# Reading a Protein Interface, One Substitution at a Time

The target is a synergistic-like venom protein from Branchiostoma, and the sequence shown may be only one domain of it. The binder is a small helical protein, changed step by step. Each variant starts from the best design so far, called the incumbent, and replaces it only if it is predicted to bind better.

Target sequence: MKILLLAAAVAWLVCKGEALSCYSCDAVDTDAICNRSGEVKCGAGTDTCYAIKGGLQGGQFVAVRKGCTSLDKCRKVKDEQPCDVTQLHWACVECCQTDSCNRVAPSPP

Starting design: NKKKEEELIEKLADLFIDELKDIFKKNNLGDSDKIKKSLKKLHKKLKKYLKTAKQKFIFIDKILKRVDSPISKKYVAYFKLLIIFPN

Computed backbone of the complex, before any changes:
Amino acid sequence: MKILLLAAAVAWLVCKGEALSCYSCDAVDTDAICNRSGEVKCGAGTDTCYAIKGGLQGGQFVAVRKGCTSLDKCRKVKDEQPCDVTQLHWACVECCQTDSCNRVAPSPP
Amino acid sequence: NKKKEEELIEKLADLFIDELKDIFKKNNLGDSDKIKKSLKKLHKKLKKYLKTAKQKFIFIDKILKRVDSPISKKYVAYFKLLIIFPN
């Protein structure tokens, strides 16, 4: 009884779960251009959507990139990059774990 | 993951060469076989140069100090986004 209920609950959760859905693009100019490229279902080992906005000093030549990753990798990149337009080159990173959550890339303050 | 990094380097080199081709076309320099051969050589050298993270960041810092054109600056901004998030 207990083993069958646990197996059924696990099977139900596996059948109900779908791979995370994220917007995905290489480096392009805007969120709108990126999002028209569509969404992807994330592959094995990826559980996090990322969105990056980056550019050059003074907010010049802004571009965005989006995709699937792991949370730890996303947080490492976020921590390594200066989200500050006074830098010669800068990047702002968002990490999120719900479907389609990376629609808008983060802006520098 | 060496295979994904090599794919990124290949893509970055392709993007850089495509931007150079556009610059040469706008200046009426993009048609000769000599230029085409030189661009293939540069593509190979760039891929070899960009194998280390140190050299990727050195490339960004040096090229931003020398680049004047908006097209070259935009390519550098794209290049940064492609290299800061390894696959």
């Amino acid at each position: 009884m207990k083993i069958l209920l646990l197996a059924a609950a696990v099977a139900w959760l596996v059948c109900k779960g779908e791979a995370l859905s994220c917007y995905s693009c290489d480096a392009v100019d805007t969120d709108a251009i990126c999002n028209r490229s569509g969404e992807v279902k994330c592959g094995a080992g990826t559980d996090t959507c990322y969105a990056i906005k980056g550019g050059l000093q003074g907010g010049q030549f802004v571009a965005v990139r989006k995709g699937c990753t792991s949370l730890d990798k996303c947080r490492k990149v976020k921590d390594e990059q200066p989200c500050d337009v006074t830098q010669l080159h800068w990047a702002c990173v968002e990490c999120c774990q719900t479907d389609s959550c990376n629609r808008v890339a983060p802006s520098p303050p | 993951n060496k295979k994904k990094e090599e794919e990124l380097i290949e893509k970055l080199a392709d993007l850089f060469i495509d931007e150079l081709k556009d610059i040469f076309k706008k200046n009426n320099l993009g048609d000769s076989d000599k230029i085409k051969k030189s661009l293939k050589k540069l593509h190979k050298k760039l891929k070899k140069y960009l194998k280390t993270a140190k050299q990727k960041f050195i490339f960004i810092d040096k090229i931003l100090k020398r680049v004047d054109s908006p097209i070259s600056k935009k390519y550098v901004a794209y290049f940064k986004l492609l290299i800061i998030f390894p696959n």

The starting design leans on the target mainly through helix 4 and the loop that follows it, with helix 3 alongside. In helix 4, L81 packs against A27, A63, V64 and R65 of the target, while Y78 reaches A27, V28, A63 and D29. F85, in the closing loop, covers a greasy patch around Y50, I52 and V77. On helix 3, I60, D61 and L64 gather around the target's H89. Several binder lysines line the edge of the contact.

Both the structures and the effects described here are computed at the binding interface, not measured in a laboratory.

## 1. D61E+L81R

Two substitutions arrive together. D61, on helix 3, hydrogen-bonds to the target's H89. L81, on helix 4, packs on A27, A63, V64 and R65, and its backbone hydrogen-bonds to R65.

Record for D61E+L81R. Predicted outcome: a large loss of affinity. The incumbent stays.

The model finds no reliable bound arrangement, so there are no new contacts to read. Arginine puts a positive charge where a greasy side chain sat, close to the target's own R65, which may be part of the problem. The pair cannot show how much D61E contributes.

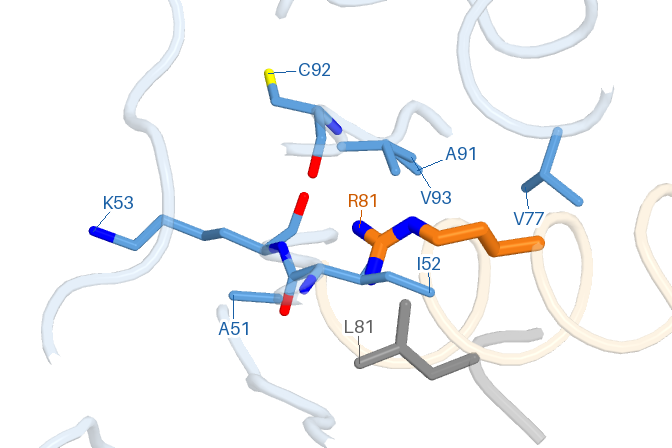
L81R laid onto the earlier design's pose, with the old side chain in gray, the new one in orange and target residues including I52, V77 and A91 in blue. Only one of the repeated predictions is pictured each time, with dashes for its possible hydrogen bonds; the description keeps to bonds found in a majority of the models.

## 2. Y78Q+F85M

Y78, on helix 4, packs on A27, V28 and A63 and hydrogen-bonds to D29. F85, in the closing loop, packs on Y50, I52, T69, K73, C74 and V77, with a backbone hydrogen bond to R65.

Y78Q+F85M is predicted to be binding-neutral, and the incumbent stays.

Q78 keeps only A27. M85 holds nearly all of the old patch, losing K73, and retains the backbone bond to R65. Elsewhere, the binder's K74 lets go of F61. Methionine is also sizeable and hydrophobic, which probably explains why it fills F85's place so well.

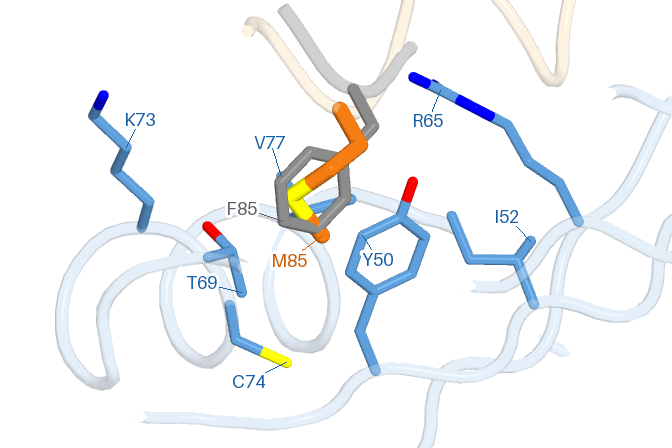
F85M beside the target's Y50, I52, T69 and V77.

## 3. Y78K

Here Y78 changes alone, from the same starting point: an aromatic residue touching A27, V28, A63 and D29 becomes a lysine.

The thing to know about Y78K is that it is predicted to leave the interaction with the target about as strong as before. The incumbent stays.

K78 still packs on A27 and A63, gives up V28, and forms a salt bridge with D29. The binder's N87 loses its hydrogen bond to R65. A likely reading is that the attraction between opposite charges makes up for the lost aromatic surface.

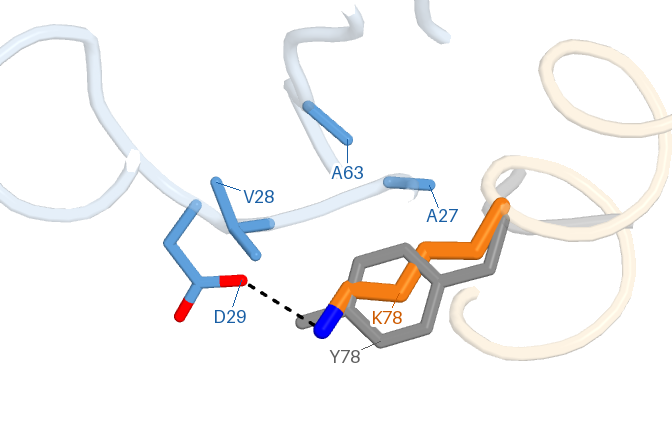
Y78K beside the target's A27, V28, D29 and A63.

## 4. K73V

K73 sits early in helix 4, where it packs on the target's L56 and F61. Valine is shorter and carries no charge.

For this binder, K73V is predicted to hinder binding severely. The incumbent stays.

The model no longer settles on a trustworthy pose. Two packing contacts seem too little to explain so large a drop, but the loss of lysine's length and positive charge may matter.

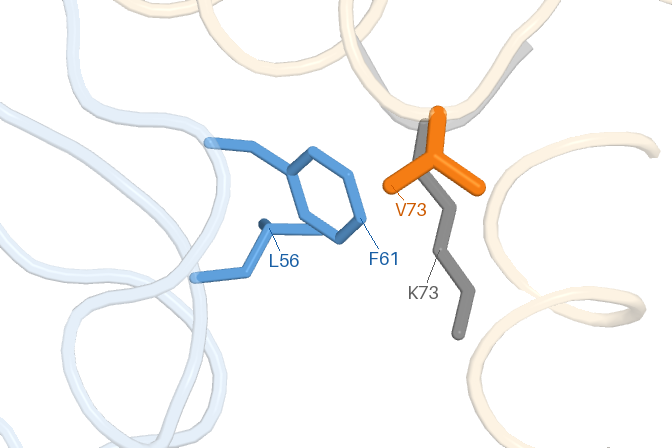
K73V beside the target's L56 and F61.

## 5. D61E+K73E

D61 again becomes glutamate, keeping its charge but gaining length. K73, which packs on L56 and F61, also becomes glutamate, reversing its charge.

Evaluated D61E+K73E. This binder is predicted to bind far more weakly than the incumbent, which stays.

Once more there is no dependable pose to inspect. K73E removes the same long, positive side chain as K73V did, so it is a reasonable suspect, but D61E has not been tested by itself and the blame cannot be divided.

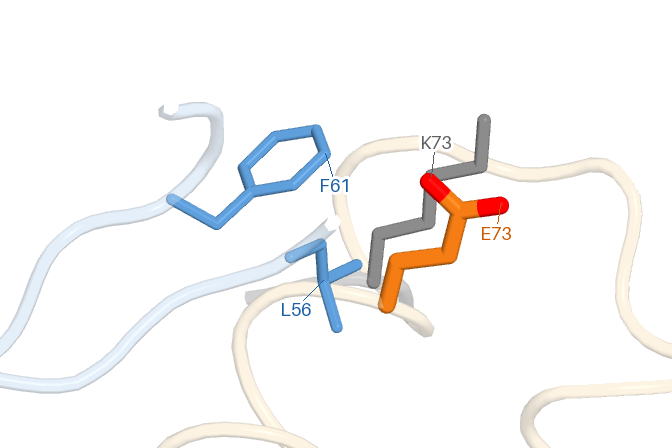
K73E beside the target's L56 and F61.

## 6. L81W

L81 packs on A27, A63, V64 and R65 from the middle of the helix 4 contact, and its backbone bonds to R65. Tryptophan keeps the position hydrophobic but is much larger.

Record for L81W. Predicted outcome: a large gain of affinity. This variant becomes the new incumbent.

W81 keeps the old packing and adds I52 and G54, although its backbone bond to R65 is absent from this model. On helix 3, A53 now meets E80, and F57 meets P82 and H89. In exchange, P70 loses F61, K73 loses L56 and K74 loses its salt bridge with D29. The broader aromatic surface probably helps by covering more of the target.

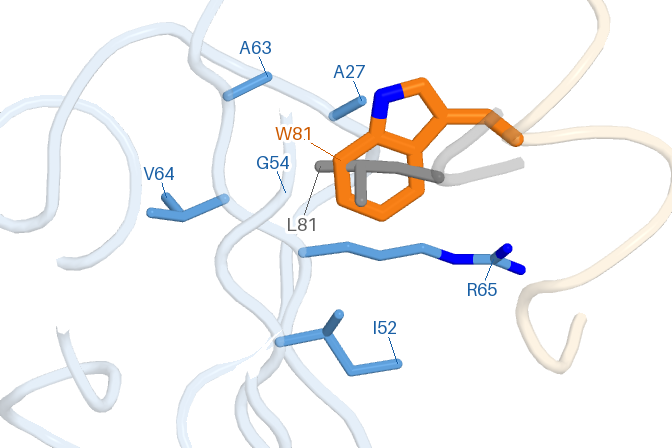
L81W beside the target's A27, I52, G54, A63, V64 and R65.

## 7. D68K

D68 lies in the loop between helices 3 and 4 and has no steady contact with the target. Lysine reverses its charge.

D68K is predicted to be a large loss for binding. The incumbent with W81 stays.

No reliable pose emerges. Since D68 touches nothing on the target, the contacts do not explain this result. The charge reversal may disturb the binder itself, but that is only a guess.

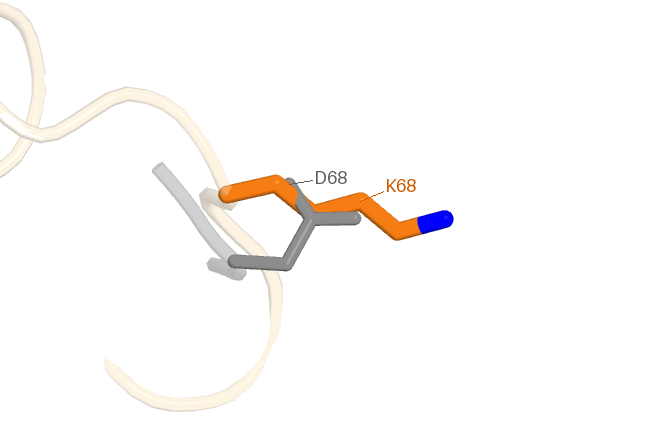
D68K, with no target residue close enough to be drawn.

## 8. D61Q+W81A

In the current incumbent, D61 packs on L88 and hydrogen-bonds to H89. W81 spreads across A27, I52, G54, A63, V64 and R65. The first becomes uncharged glutamine, the second tiny alanine.

The thing to know about D61Q+W81A is that it is predicted to weaken the interaction with the target greatly. The incumbent stays.

The bound arrangement is no longer dependable. Alanine can cover very little of the surface that tryptophan covered, a plausible contributor, though the loss of charge at D61 comes with it and neither change is isolated.

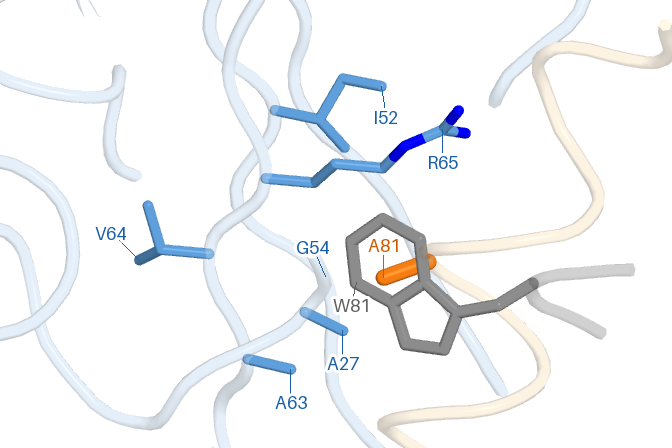
W81A beside the target's A27, I52, G54, A63, V64 and R65.

## 9. A77L

A77, on helix 4, is a small residue packed on the target's L56. Leucine is equally greasy but bulkier.

For this binder, A77L is predicted to hinder binding severely. The incumbent stays.

With no confident placement, there are no new contacts to weigh. Since hydrophobic character is preserved, added size is the likelier culprit: there may be little room here.

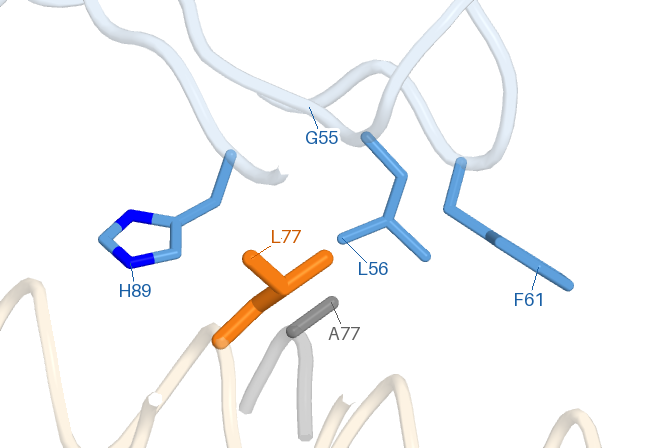
A77L beside the target's G55, L56, F61 and H89.

## 10. A53V

A53, on helix 3, packs on the target's E80. Valine adds a little bulk.

Evaluated A53V. This binder is predicted to bind far more weakly than the incumbent, which stays.

The model again fails to hold a convincing pose. One small contact with E80 does not account for so large a change; crowding is possible, but nothing in the contacts confirms it.

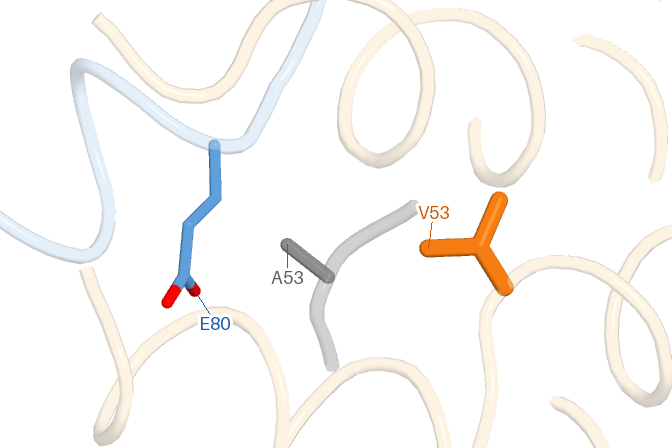
A53V laid onto the earlier design's pose, beside the target's E80.

## 11. F85M

This substitution appeared earlier beside Y78Q; now it comes alone, with W81 in place. In this incumbent F85 packs only on I52, far less than in the starting design.

Record for F85M. Predicted outcome: a clear gain of affinity. The variant becomes the new incumbent.

M85 packs on Y50, I52, T69 and V77, recovering much of the original patch. Methionine's flexible hydrophobic chain may adapt to this surface better than a rigid ring does. The setting matters too: F85 had less to lose here than it did at the start.

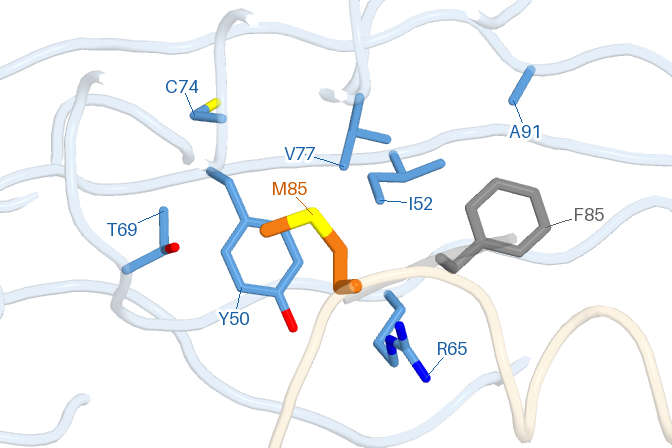
F85M beside the target's Y50, I52, T69, C74 and V77.

## 12. F57R+W81L

F57, on helix 3, packs on P82 and H89, with a backbone hydrogen bond to H89. W81 covers A27, I52, G54, A63, V64 and R65, and its backbone bonds to R65. Arginine replaces the first, and the second returns to the original leucine.

F57R+W81L is predicted to be a clear gain for binding, and becomes the new incumbent.

R57 keeps P82 and H89, and its side chain now hydrogen-bonds to the backbone of H89. L81 gives up I52 and G54 but keeps the rest. On helix 2, K36 bonds to the backbone of A27 and K40 forms a salt bridge with D26, while K65 loses L88. The new polar and charged contacts may outweigh the lost aromatic surface, but the pair does not reveal which substitution matters more.

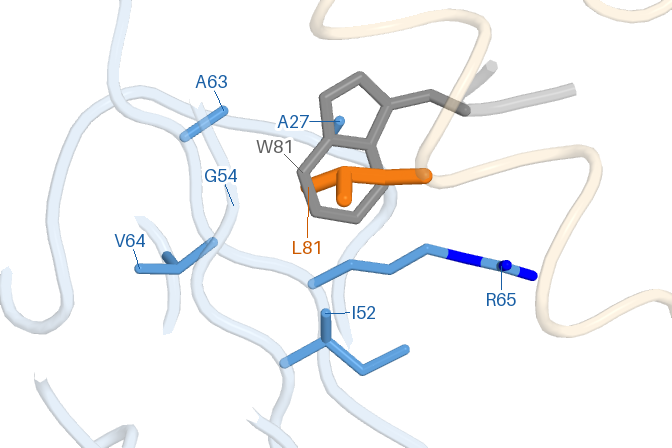
W81L beside the target's A27, I52, G54, A63, V64 and R65.

## 13. L82K

L82, near the end of helix 4, packs on R65 and also bonds to it through its backbone.

The thing to know about L82K is that it is predicted to leave the interaction with the target about as strong as before. The incumbent stays.

K82 keeps the backbone bond and gains a salt bridge with D26. D61 picks up L88 and Y78 picks up V28, while K40 loses its packing on D26 and A77 loses L56. The favorable charge pairing probably offsets the lost hydrophobic contact.

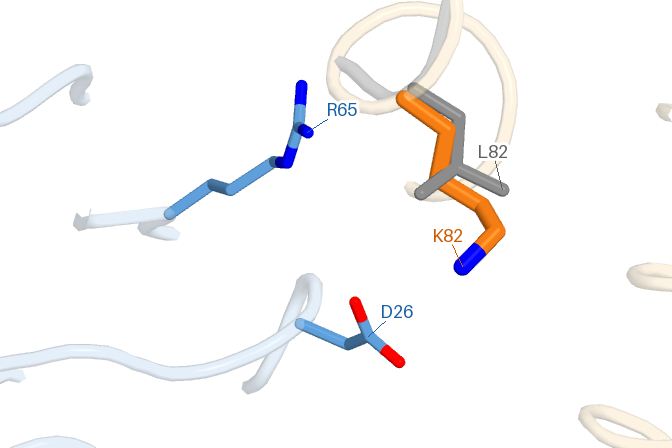
L82K beside the target's D26 and R65.

## 14. K74I+A77W

K74 packs on F61, and A77 packs on L56. Isoleucine removes a charge; tryptophan puts the largest natural side chain where one of the smallest sat.

For this binder, K74I+A77W is predicted to hinder binding. The incumbent stays.

I74 still meets F61. W77 reaches G54, G55, L56 and A63, and its side chain hydrogen-bonds to the backbone of G55. K36 bonds to the backbone of D26, and D61 and K65 both touch L88. Against this, L81 loses A63 and V64, and K40 loses its packing on D26. The bulky ring may gain its contacts at L81's expense, a reminder that a busier interface is not necessarily a better one.

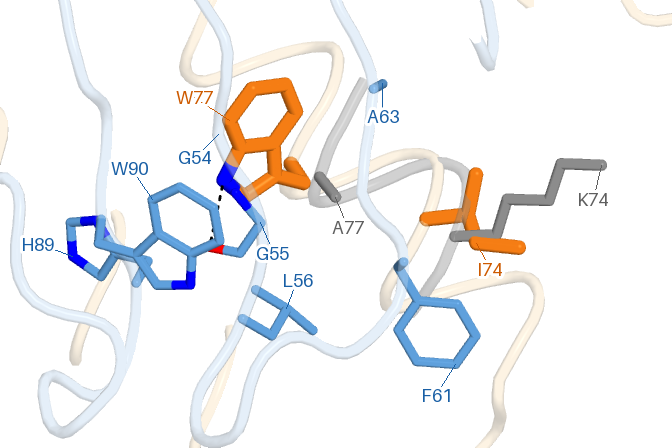
A77W and K74I beside the target's G54, G55, L56, F61 and A63.

## 15. P70K

P70, at the start of helix 4, packs on the target's F61. Lysine is longer and charged.

Evaluated P70K. This binder is predicted to bind about as strongly as the incumbent, which stays.

K70 still packs on F61, while P86 loses its backbone hydrogen bond to the target's K73. Lysine's long carbon chain can probably stand in for proline against the aromatic ring.

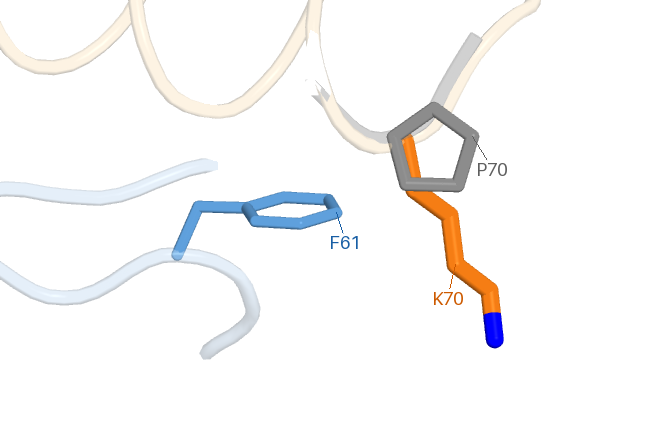
P70K beside the target's F61.

## 16. R57K+D68N

R57 packs on P82 and H89, and its side chain hydrogen-bonds to the backbone of H89. D68, in the loop, has no steady contact. Lysine preserves the positive charge at 57; asparagine removes the negative one at 68.

Record for R57K+D68N. Predicted outcome: no real change in affinity. The incumbent stays.

K57 makes only marginal contact with H89, and N68 still touches nothing steadily. The contacts alone would suggest a loss, so they do not explain the result.

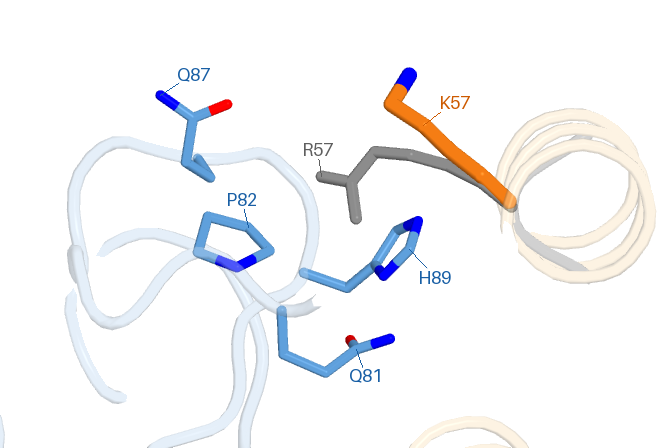
R57K beside the target's Q81, P82, Q87 and H89.

## 17. Y78K+K80P

Y78 packs on A27 and A63 and hydrogen-bonds to D29. K80, also on helix 4, packs on H89 and hydrogen-bonds to both Q81 and H89.

Y78K+K80P is predicted to be a large loss for binding, and the incumbent stays.

K78 again pairs with D29 while keeping A27 and A63. P80 still packs on H89 but loses both hydrogen bonds. D61 and K65 gain L88, and A77 gains F61; K36 loses its bond to A27, P70 loses F61 and K73 loses L56. Because Y78K alone was neutral in the starting design, suspicion falls on K80P: proline tends to disrupt helices and cannot replace lysine's polar contacts.

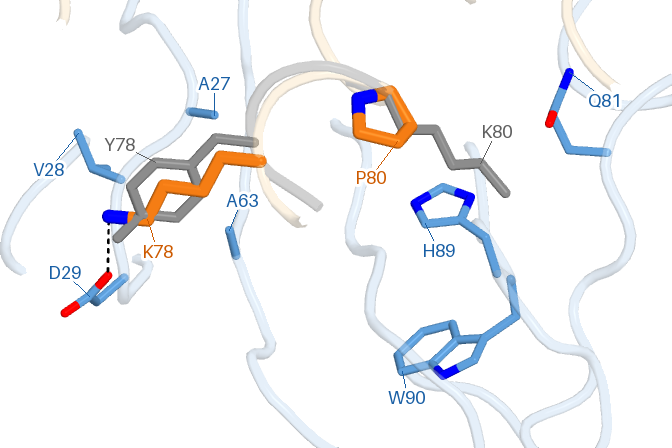
Y78K and K80P beside the target's A27, D29, A63, Q81 and H89.

## 18. K80L+L81F

K80 packs on H89 and hydrogen-bonds to Q81 and H89. Its neighbor L81 packs on A27, A63, V64 and R65, with a backbone bond to R65.

The thing to know about K80L+L81F is that it is predicted to weaken the interaction with the target. The incumbent stays.

L80 keeps only the packing on H89. F81 adds I52 and G54, loses V64 and keeps its backbone bond. Y78 now bonds to D26, D61 touches L88 and M85 touches R65, but K40 loses its packing on D26, P70 loses F61 and L82 loses its backbone bond to R65. Leucine cannot replace lysine's hydrogen bonds, a likely part of the cost, though the two substitutions are not separated.

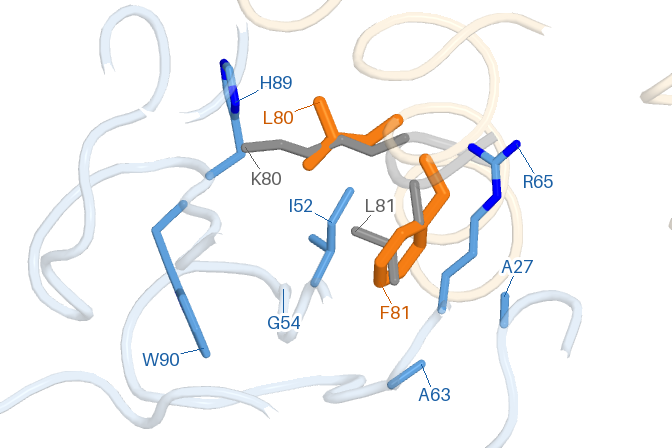
L81F and K80L beside the target's A27, I52, G54, A63, R65 and H89.

## The best design

The best design overall is the F57R+W81L variant, which also carries F85M. Since position 81 has returned to leucine, it differs from the starting design only by F57R and F85M, and it is predicted to bind far more strongly.

Final design: NKKKEEELIEKLADLFIDELKDIFKKNNLGDSDKIKKSLKKLHKKLKKYLKTAKQKRIFIDKILKRVDSPISKKYVAYFKLLIIMPN

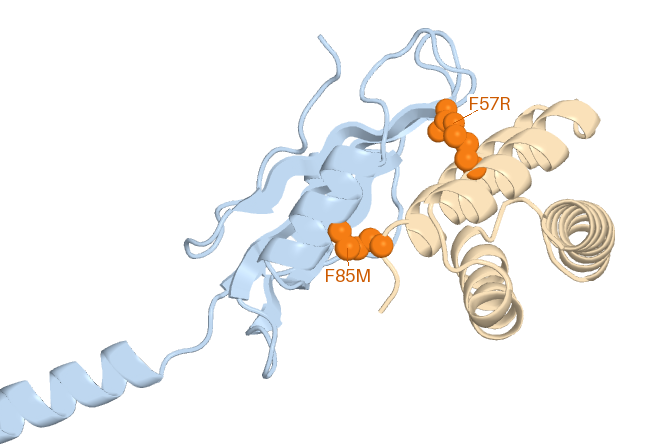
The whole final complex, with the target in pale blue, the binder in pale orange and the side chains that differ from the start as orange spheres.

## What this target wants from a binder

The predictions favor a hydrophobic core on helix 4, edged with positive charge. Position 81 is central, facing A27, A63, V64 and R65, and it suits a large greasy side chain. Tryptophan beats leucine in the one direct comparison, yet leucine serves well in the best design. Arginine and alanine there accompany large predicted losses, and phenylalanine a smaller one, always alongside another substitution. Position 85 wants a hydrophobic residue against Y50, I52 and V77, with methionine favored over phenylalanine once the surroundings have shifted.

Lysine is the safe choice at 73, beside L56 and F61: valine alone is costly, and glutamate fails in company. Lysine also looks valuable at 80, near Q81 and H89, though proline and leucine were tried there only in pairs. Position 57 accepts a positive residue near P82 and H89, and lysines on helix 2 can reach A27 and the acidic D26.

Small residues look best at 53 and 77, where added bulk is predicted to hurt. Position 78 is more forgiving, since tyrosine and lysine can both engage D29, and positions 70 and 82 also tolerate lysine. D61 is best left alone for now: every change there coincides with a large loss, but never by itself. Finally, a loop residue without target contacts is not automatically free to change, as the charge reversal at D68 warns.